Substitutions in a minibinder against a bacterial GntR-type protein

The target is a bacterial protein containing a GntR-type helix-turn-helix domain. Its sequence is: MKIDMNSEKPIFIQIAEGVEDGILTGIFPEEEQIPSITEFSVNYKINPATALKGINLLVDENIIFKKRGVGMFVTKGAVKKLKQKRQNQFYDNYISKLIDEAKRLGITGDEIIAMVERGFSK

The site comprises target residues Ile37, Thr38, Ser41, Val42, Pro48, Ala49 and Leu52 in helices, Lys66 in a strand, and Lys45, Ile46, Asn47 and Arg68 in loops.

The binder, a 94-residue minibinder, faces this site with its first and third helices and nearby loops. Its starting sequence is: GEEYYDSEVFFNMLLEAAKDAEEEIKDPRFKPLIKELAELAEKAKKKGIKISKSKAKKIAKLILELFDEDYSEEEKLEAAKKVIEKIKKVIKEQ

Predicted starting complex, target first:
């Protein structure tokens, strides 16, 4: 997990996405315990309030859940749920923004297709 | 002998948390506690006070309680007092 203090993306969002990435990549397996909010705060040098806010996004979406007195665990089915969520957001988060910037710079659709094809070949 | 944490970063985190608490916690009983927390964190930072990773984790957990809706206002007041006490002890020991 990398936290970018210079990003436009709020730190608590970056924390939530970092945990999601860990779940999607298998670093945090489904039904298993993840590090505590305190451990995230201390290890990544993040204000505890900010770490809590990021984790609460995932609790609210039932991607992780709390066992009182024990810790936090990855919800069964979280990987599938996250993949669907990220796929549904893909156009708005990436494609739409790419098209907007290409139009501002005068880059044609054919030029964008060529760039994408080159990218998948790397 | 315990592993030391990056102490300047830690006390800066406490200053940020104090600012967040001042903005988010409306119960006036917290105002003097938050002010004292910020003053102690500044003092510790200026004095170059070192904190172990273990003690940093304990204090961070108490700070977390201030913002966690699972805790009552009375539990949060007690957590704030404990943070102040722990920082005072760390400063006194050095």
């Amino acid at each position: 997990m990398k936290i970018d203090m210079n990003s436009e993306k709020p730190i608590f969002i970056q924390i939530a996405e970092g945990v999601e990435d860990g779940i999607l990549t298998g670093i945090f397996p489904e039904e298993e315990q993840i590090p505590s909010i305190t451990e995230f705060s201390v290890n990544y040098k993040i204000n505890p309030a900010t770490a809590l806010k990021g984790i609460n996004l995932l609790v609210d979406e039932n991607i992780i859940f709390k066992k009182r007195g024990v810790g936090m665990f990855v919800t069964k089915g979280a990987v599938k749920k996250l993949k669907q969520k990220r796929q549904n957001q893909f156009y708005d988060n990436y494609i739409s923004k790419l098209i907007d910037e290409a139009k501002r710079l005068g880059i044609t659709g054919d030029e964008i297709i060529a760039m994408v094809e080159r990218g998948f070949s790397k | 002998g315990e592993e030391y944490y990056d102490s300047e970063v830690f006390f800066n985190m406490l200053l940020e948390a104090a600012k967040d608490a001042e903005e988010e916690i409306k119960d006036p009983r917290f105002k003097p506690l938050i002010k004292e927390l910020a003053e102690l964190a500044e003092k510790a930072k200026k004095k170059g006070i070192k904190i172990s990773k273990s003690k940093a984790k304990k204090i961070a957990k108490l700070i977390l309680e201030l913002f966690d809706e699972d805790y009552s206002e009375e539990e949060k007041l007690e957590a704030a007092k404990k943070v102040i006490e722990k920082i005072k002890k760390v400063i006194k020991e050095q």

All structures and binding outcomes here are computer predictions, not measurements. Each variant makes one substitution in the working design, the best binder up to that point.

How would p.Phe67Tyr change the interaction with the target? It is predicted to weaken it. In the binder's third helix, Phe67 rests against target Ala49, whereas the tyrosine variant cannot be placed reliably on the target. The added hydroxyl may be poorly suited to this nonpolar spot. Phe67 stays.

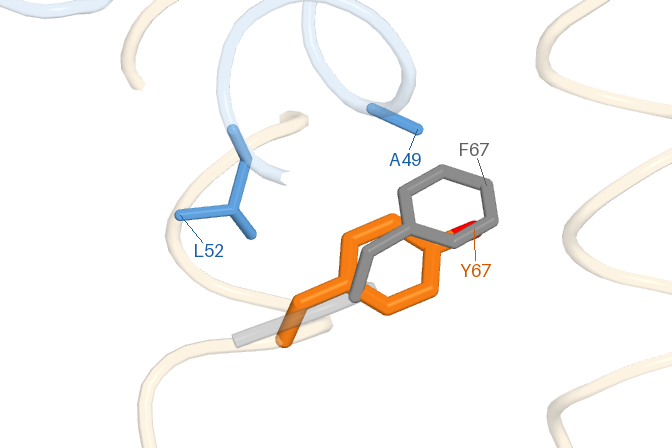
The p.Phe67Tyr substitution, with the old side chain in gray, the new one in orange, and target Ala49 and Leu52 in blue. Throughout, dashed lines are the polar contacts of just the one model drawn; the text counts only contacts that most of the models share.

Should p.Ala60Leu be considered a downgrade from the working design? No, it is a predicted upgrade. Ala60, in the binder's third helix, only grazes target Thr38, Val42 and Pro48, while leucine reaches far enough to sit against the Pro48 ring. The larger nonpolar side chain probably fills space that a methyl group leaves open. Leu60 is carried forward.

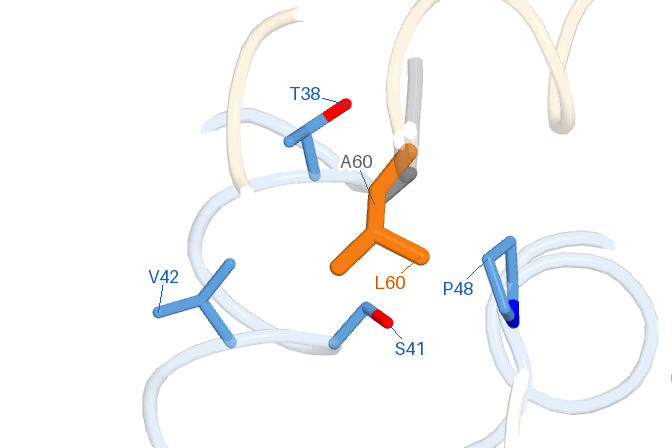
The p.Ala60Leu substitution beside target Thr38, Ser41, Val42 and Pro48.

Where does p.Ala17Leu land relative to the working design? Below it in predicted binding. Ala17, in the binder's first helix, hardly reaches target Asn47, and leucine meets Asn47, Pro48 and Ala49. Binder Lys53 gains contact with target Val42, but binder Ile63 leaves Pro48. The extra bulk may displace existing packing, so more contact need not mean a better fit. Ala17 is kept.

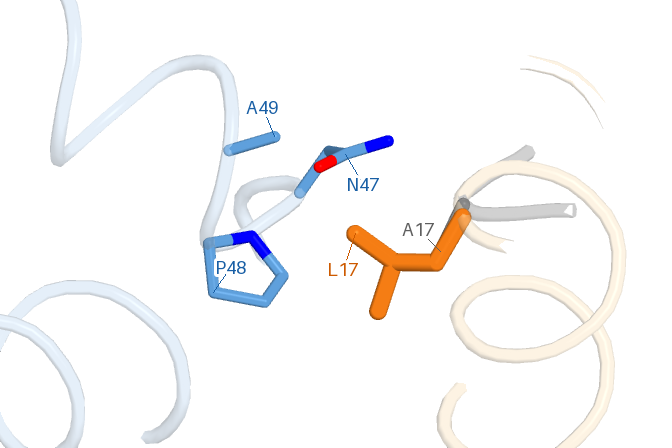
The p.Ala17Leu substitution beside target Asn47, Pro48 and Ala49.

What does p.Tyr5Thr do to complex formation? Complex formation is predicted to be strongly disfavoured. From a binder loop, Tyr5 lies against target Val42 and hydrogen-bonds to its backbone. Threonine also has a hydroxyl but holds no steady contact, probably because it is too short. Binder Lys57 and Leu64 pick up target Thr38, while Leu64 loses target Leu52. Tyr5 remains.

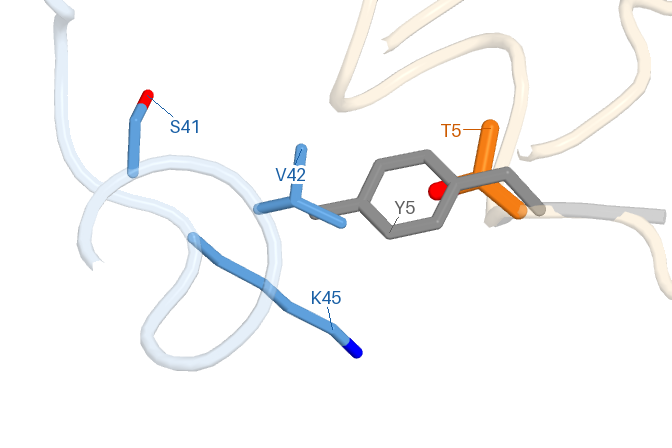
The p.Tyr5Thr substitution beside target Ser41, Val42 and Lys45.

What is the verdict on p.Phe67Asp? It is predicted to be highly detrimental. The binder's ring against target Ala49 gives way to a short carboxylate that only brushes Ala49 and Leu52. Binder Asp6 gains a salt bridge to target Lys45 and binder Lys53 meets target Val42, but binder Ile63 loses target Pro48. As with tyrosine, polarity seems unwelcome beside this hydrocarbon surface. The variant is dropped.

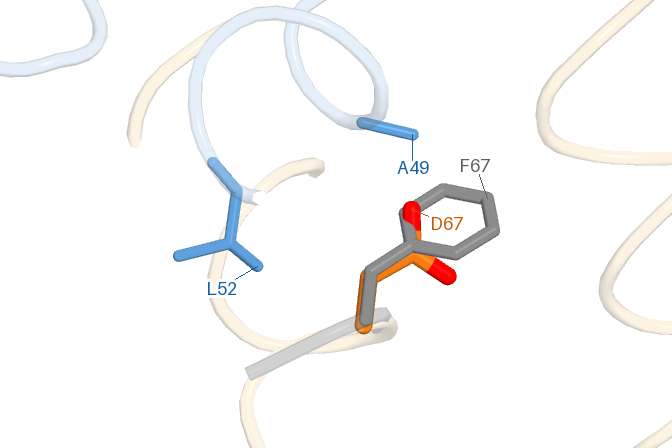
The p.Phe67Asp substitution beside target Ala49 and Leu52.

Is binding increased, decreased or unchanged by p.Ile63Val? Predicted binding is about unchanged. Both side chains reach from the binder's third helix to target Pro48, which suggests that isoleucine's extra carbon adds little. The working design keeps Ile63.

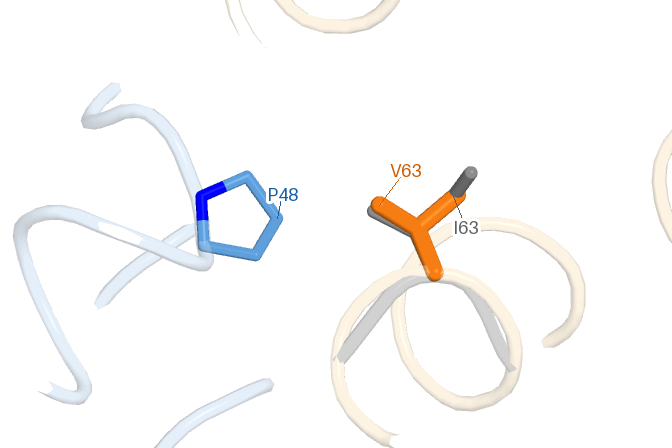
The p.Ile63Val substitution beside target Pro48.

How would p.Leu64Asp alter the interaction? It is expected to weaken it. Leu64, in the binder's third helix, nestles among target Ile37, Pro48 and Leu52. Aspartate instead hydrogen-bonds to target Ser36 and Thr38, including the Thr38 backbone, and the binder shifts. Binder Met13 moves from target Lys45 and Ile46 to Ser41 and Val42, binder Asp20 bonds to the backbone of target Ala49, and binder Tyr5 loses its bond to Val42. The new polar bonds apparently do not repay the lost packing, and Leu64 stays.

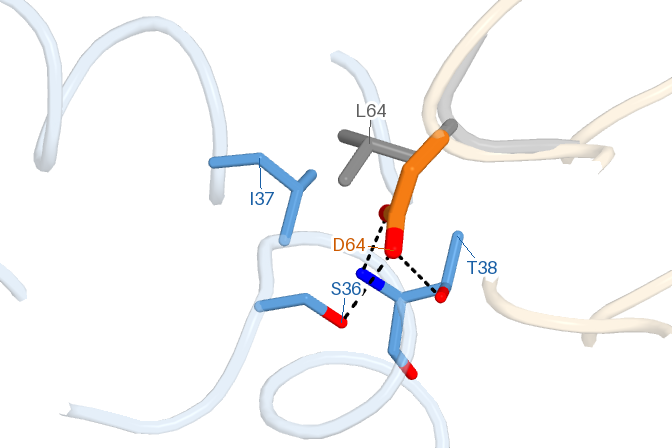
The p.Leu64Asp substitution beside target Ser36, Ile37 and Thr38, with the old binder laid onto the new pose.

Is p.Asp6Tyr a downgrade from the working design? Yes, a large one in predicted binding. Asp6, in a binder loop, only skims target Lys45, and tyrosine finds no lasting partner. Binder Met13 loses target Ile46, and binder Leu64 trades target Leu52 for Thr38. Removing a negative charge near the lysine may matter, as may the added bulk. Asp6 is retained.

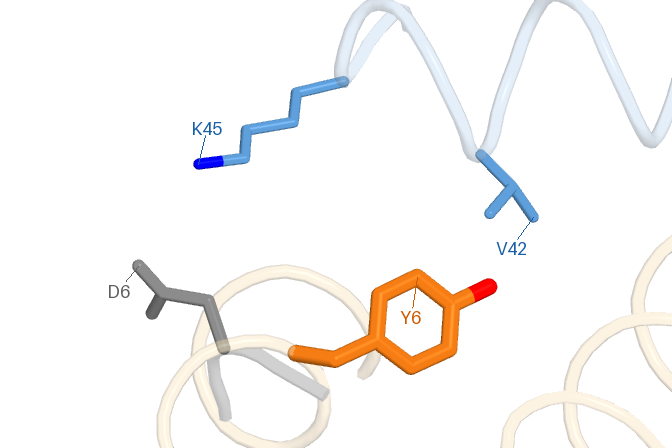
The p.Asp6Tyr substitution beside target Val42 and Lys45.

Where does p.Val9Tyr stand against the working design? It is predicted to fall far below it. Val9, in the binder's first helix, leans on target Lys45. Tyrosine keeps that contact and hydrogen-bonds to the backbone of target Lys45, Ile46 and Asn47, while binder Asp6 gains a salt bridge to Lys45. However, binder Met13 leaves Lys45 and Ile46 for target Pro48, and binder Leu64 loses target Leu52. The large ring plausibly wins its bonds by disturbing the surrounding fit. Val9 stays.

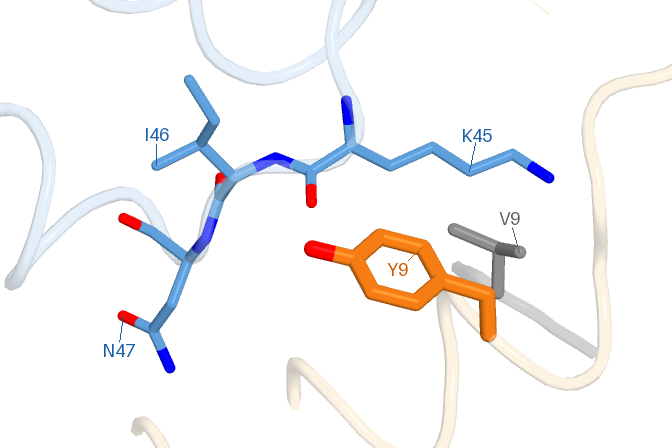
The p.Val9Tyr substitution beside target Lys45, Ile46 and Asn47.

How does p.Tyr71Arg affect complex formation? It is predicted to disfavour it. Tyr71, in a binder loop, lightly touches target Arg68, and arginine makes no steady contact. Binder Asp68 loses its salt bridge to target Lys66, although binder Asp6 pairs with target Lys45 and binder Leu64 reaches target Thr38. A positive charge probably sits badly near the target's Lys66 and Arg68. Tyr71 is kept.

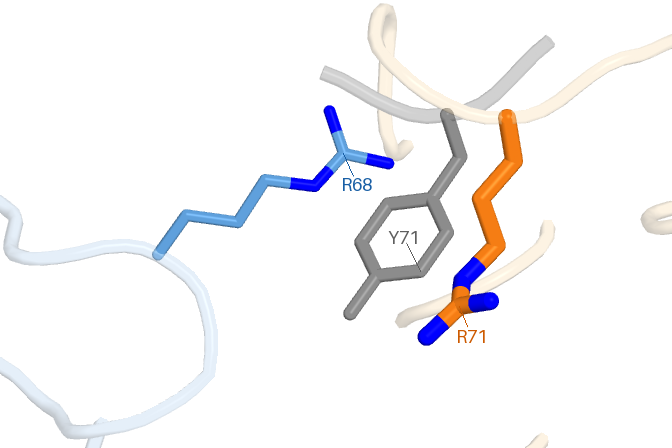
The p.Tyr71Arg substitution beside target Arg68.

What is the verdict on p.Leu64Val? It is predicted to be beneficial. Where the binder's leucine touches target Ile37, Pro48 and Leu52, valine keeps only Ile37, so the contacts alone do not explain the gain. A smaller side chain that, unlike aspartate, is still nonpolar may let the helix settle more comfortably. Val64 joins Leu60 in the working design.

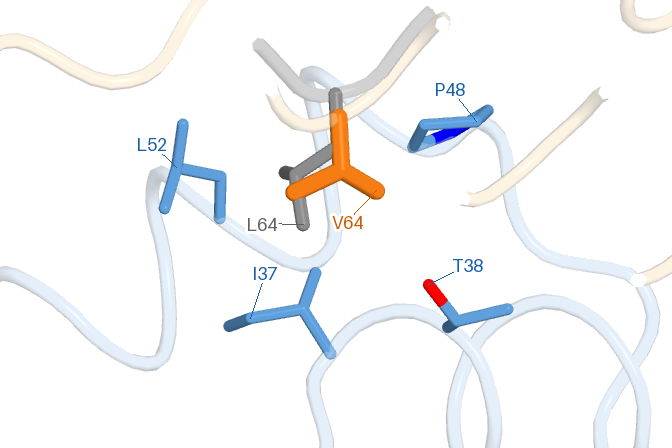
The p.Leu64Val substitution beside target Ile37, Thr38, Pro48 and Leu52.

Does p.Tyr71Asn increase binding, decrease it or leave it unchanged? Computed binding is essentially unchanged. Binder Tyr71 now lies against target Arg68. Asparagine gives up that contact, and the backbone of binder Asp70 loses its hydrogen bond to Arg68. The ring thus seems dispensable, which fits the idea that arginine's problem here is its charge. Tyr71 remains.

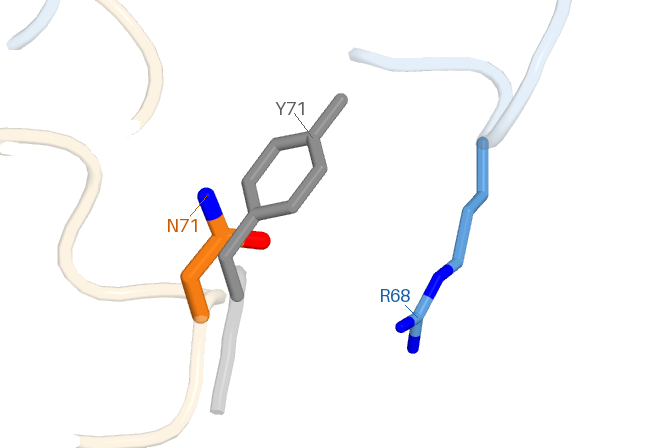
The p.Tyr71Asn substitution beside target Arg68.

How would p.Leu60Gln change the interaction? It is predicted to weaken it greatly. Binder Leu60 sits against target Pro48, but with glutamine no dependable bound arrangement emerges. The two side chains are similar in size, so the likely difficulty is a polar amide facing a largely nonpolar surface. Leu60 is retained.

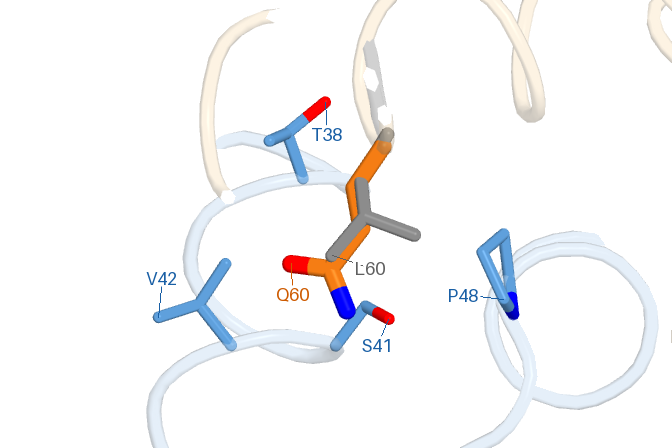
The p.Leu60Gln substitution beside target Thr38, Ser41, Val42 and Pro48.

Should p.Asp6Glu count as a downgrade? Yes, it is predicted to be a severe one. The binder's faint contact with target Lys45 fades, while binder Lys57 gains target Thr38. These small changes do not account for so large a drop. Since glutamate keeps the charge and, like tyrosine, fares badly, this loop may depend on aspartate's short shape. Asp6 stays.

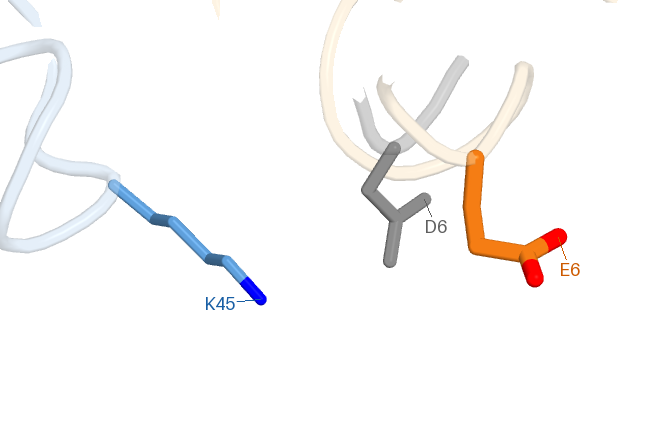
The p.Asp6Glu substitution beside target Lys45.

Where does p.Tyr5Phe land relative to the working design? Below it in modelled binding. Phenylalanine preserves the binder's packing against target Val42 but has no hydroxyl to bond to its backbone. Taken with the larger loss for threonine, this suggests that the ring and the hydroxyl it positions both contribute. Tyr5 is kept.

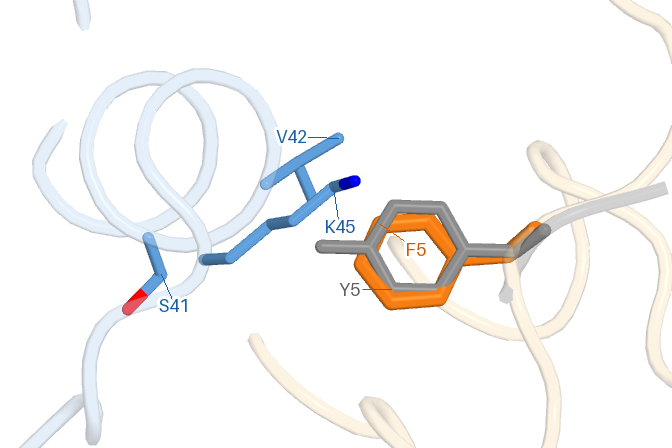
The p.Tyr5Phe substitution beside target Ser41, Val42 and Lys45.

What does p.Phe67Leu do to complex formation? Complex formation is predicted to be favoured. Leucine maintains the contact with target Ala49, while binder Asp6 gains a salt bridge to target Lys45 and binder Met13 reaches target Pro48. Unlike tyrosine and aspartate, leucine keeps this position wholly nonpolar, and its smaller size may allow a closer fit elsewhere. Leu67 is carried forward.

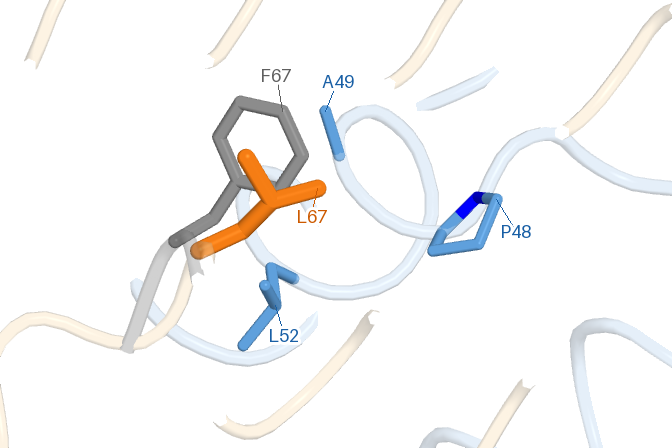
The p.Phe67Leu substitution beside target Pro48, Ala49 and Leu52.

What is the verdict on p.Asp68Met? It is strongly detrimental to predicted binding. Asp68, in a binder loop, touches target Leu52 and forms a salt bridge with target Lys66. Methionine touches both but cannot pair with the charge. Binder Asp70 also loses its backbone hydrogen bond to target Arg68, though binder Leu67 gains target Pro48. Nonpolar contact seems a poor replacement for these polar links, and Asp68 stays.

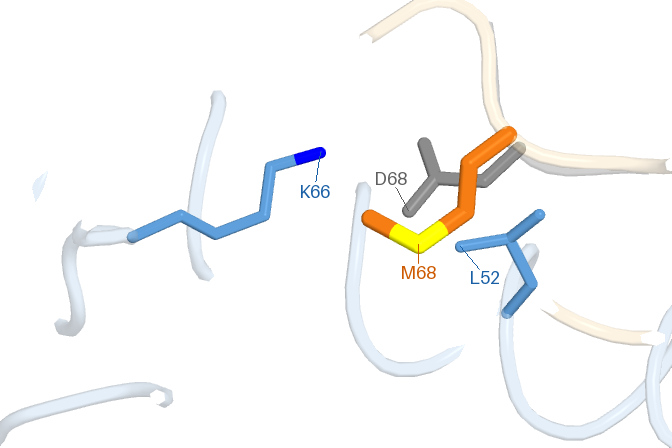
The p.Asp68Met substitution beside target Leu52 and Lys66.

Is binding increased, decreased or unchanged by p.Leu60Tyr? It is predicted to be roughly unchanged. Binder Leu60 now only grazes target Thr38, Ser41, Val42 and Pro48, and tyrosine presses against the last three. Binder Val64 gains Pro48, but binder Met13 loses target Lys45 and Ile46, so gains and losses may cancel. The working design keeps Leu60.

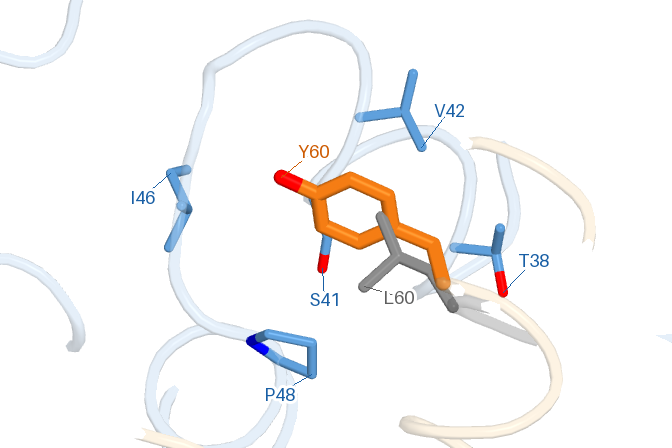
The p.Leu60Tyr substitution beside target Thr38, Ser41, Val42, Ile46 and Pro48.

The best design overall combines p.Ala60Leu, p.Leu64Val and p.Phe67Leu. Its predicted binding is far better than that of the starting design, and its interface is modelled with confidence. Its sequence is: GEEYYDSEVFFNMLLEAAKDAEEEIKDPRFKPLIKELAELAEKAKKKGIKISKSKAKKILKLIVELLDEDYSEEEKLEAAKKVIEKIKKVIKEQ

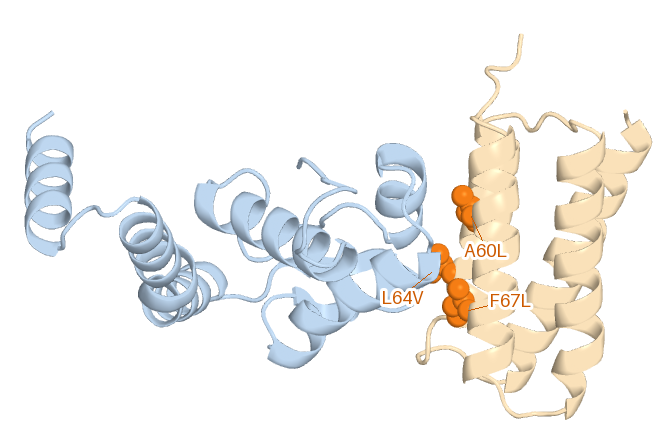
The whole final complex, with the target in pale blue, the binder in pale orange and the side chains that differ from the start as orange spheres.

Against this target, the predictions favour a nonpolar face on the binder's third helix, covering target Ile37, Pro48, Ala49 and Leu52. Binder position 60 does well with leucine, or about equally with tyrosine, and position 63 accepts isoleucine or valine. At positions 64 and 67, the more compact valine and leucine do best. Glutamine at 60, aspartate at 64 or 67, and tyrosine at 67 are all disfavoured.

Around that face, the predictions favour specific polar partners: binder Tyr5 for the backbone of target Val42, binder Asp6 near target Lys45, and binder Asp68 for target Lys66, accompanied by binder Asp70. Even the close relatives phenylalanine at 5 and glutamate at 6 fall short. Binder position 71 tolerates asparagine, but arginine is best avoided there. In the first helix, the small Val9 and Ala17 are preferred to the larger residues tried, which add contacts of their own while packing is lost elsewhere.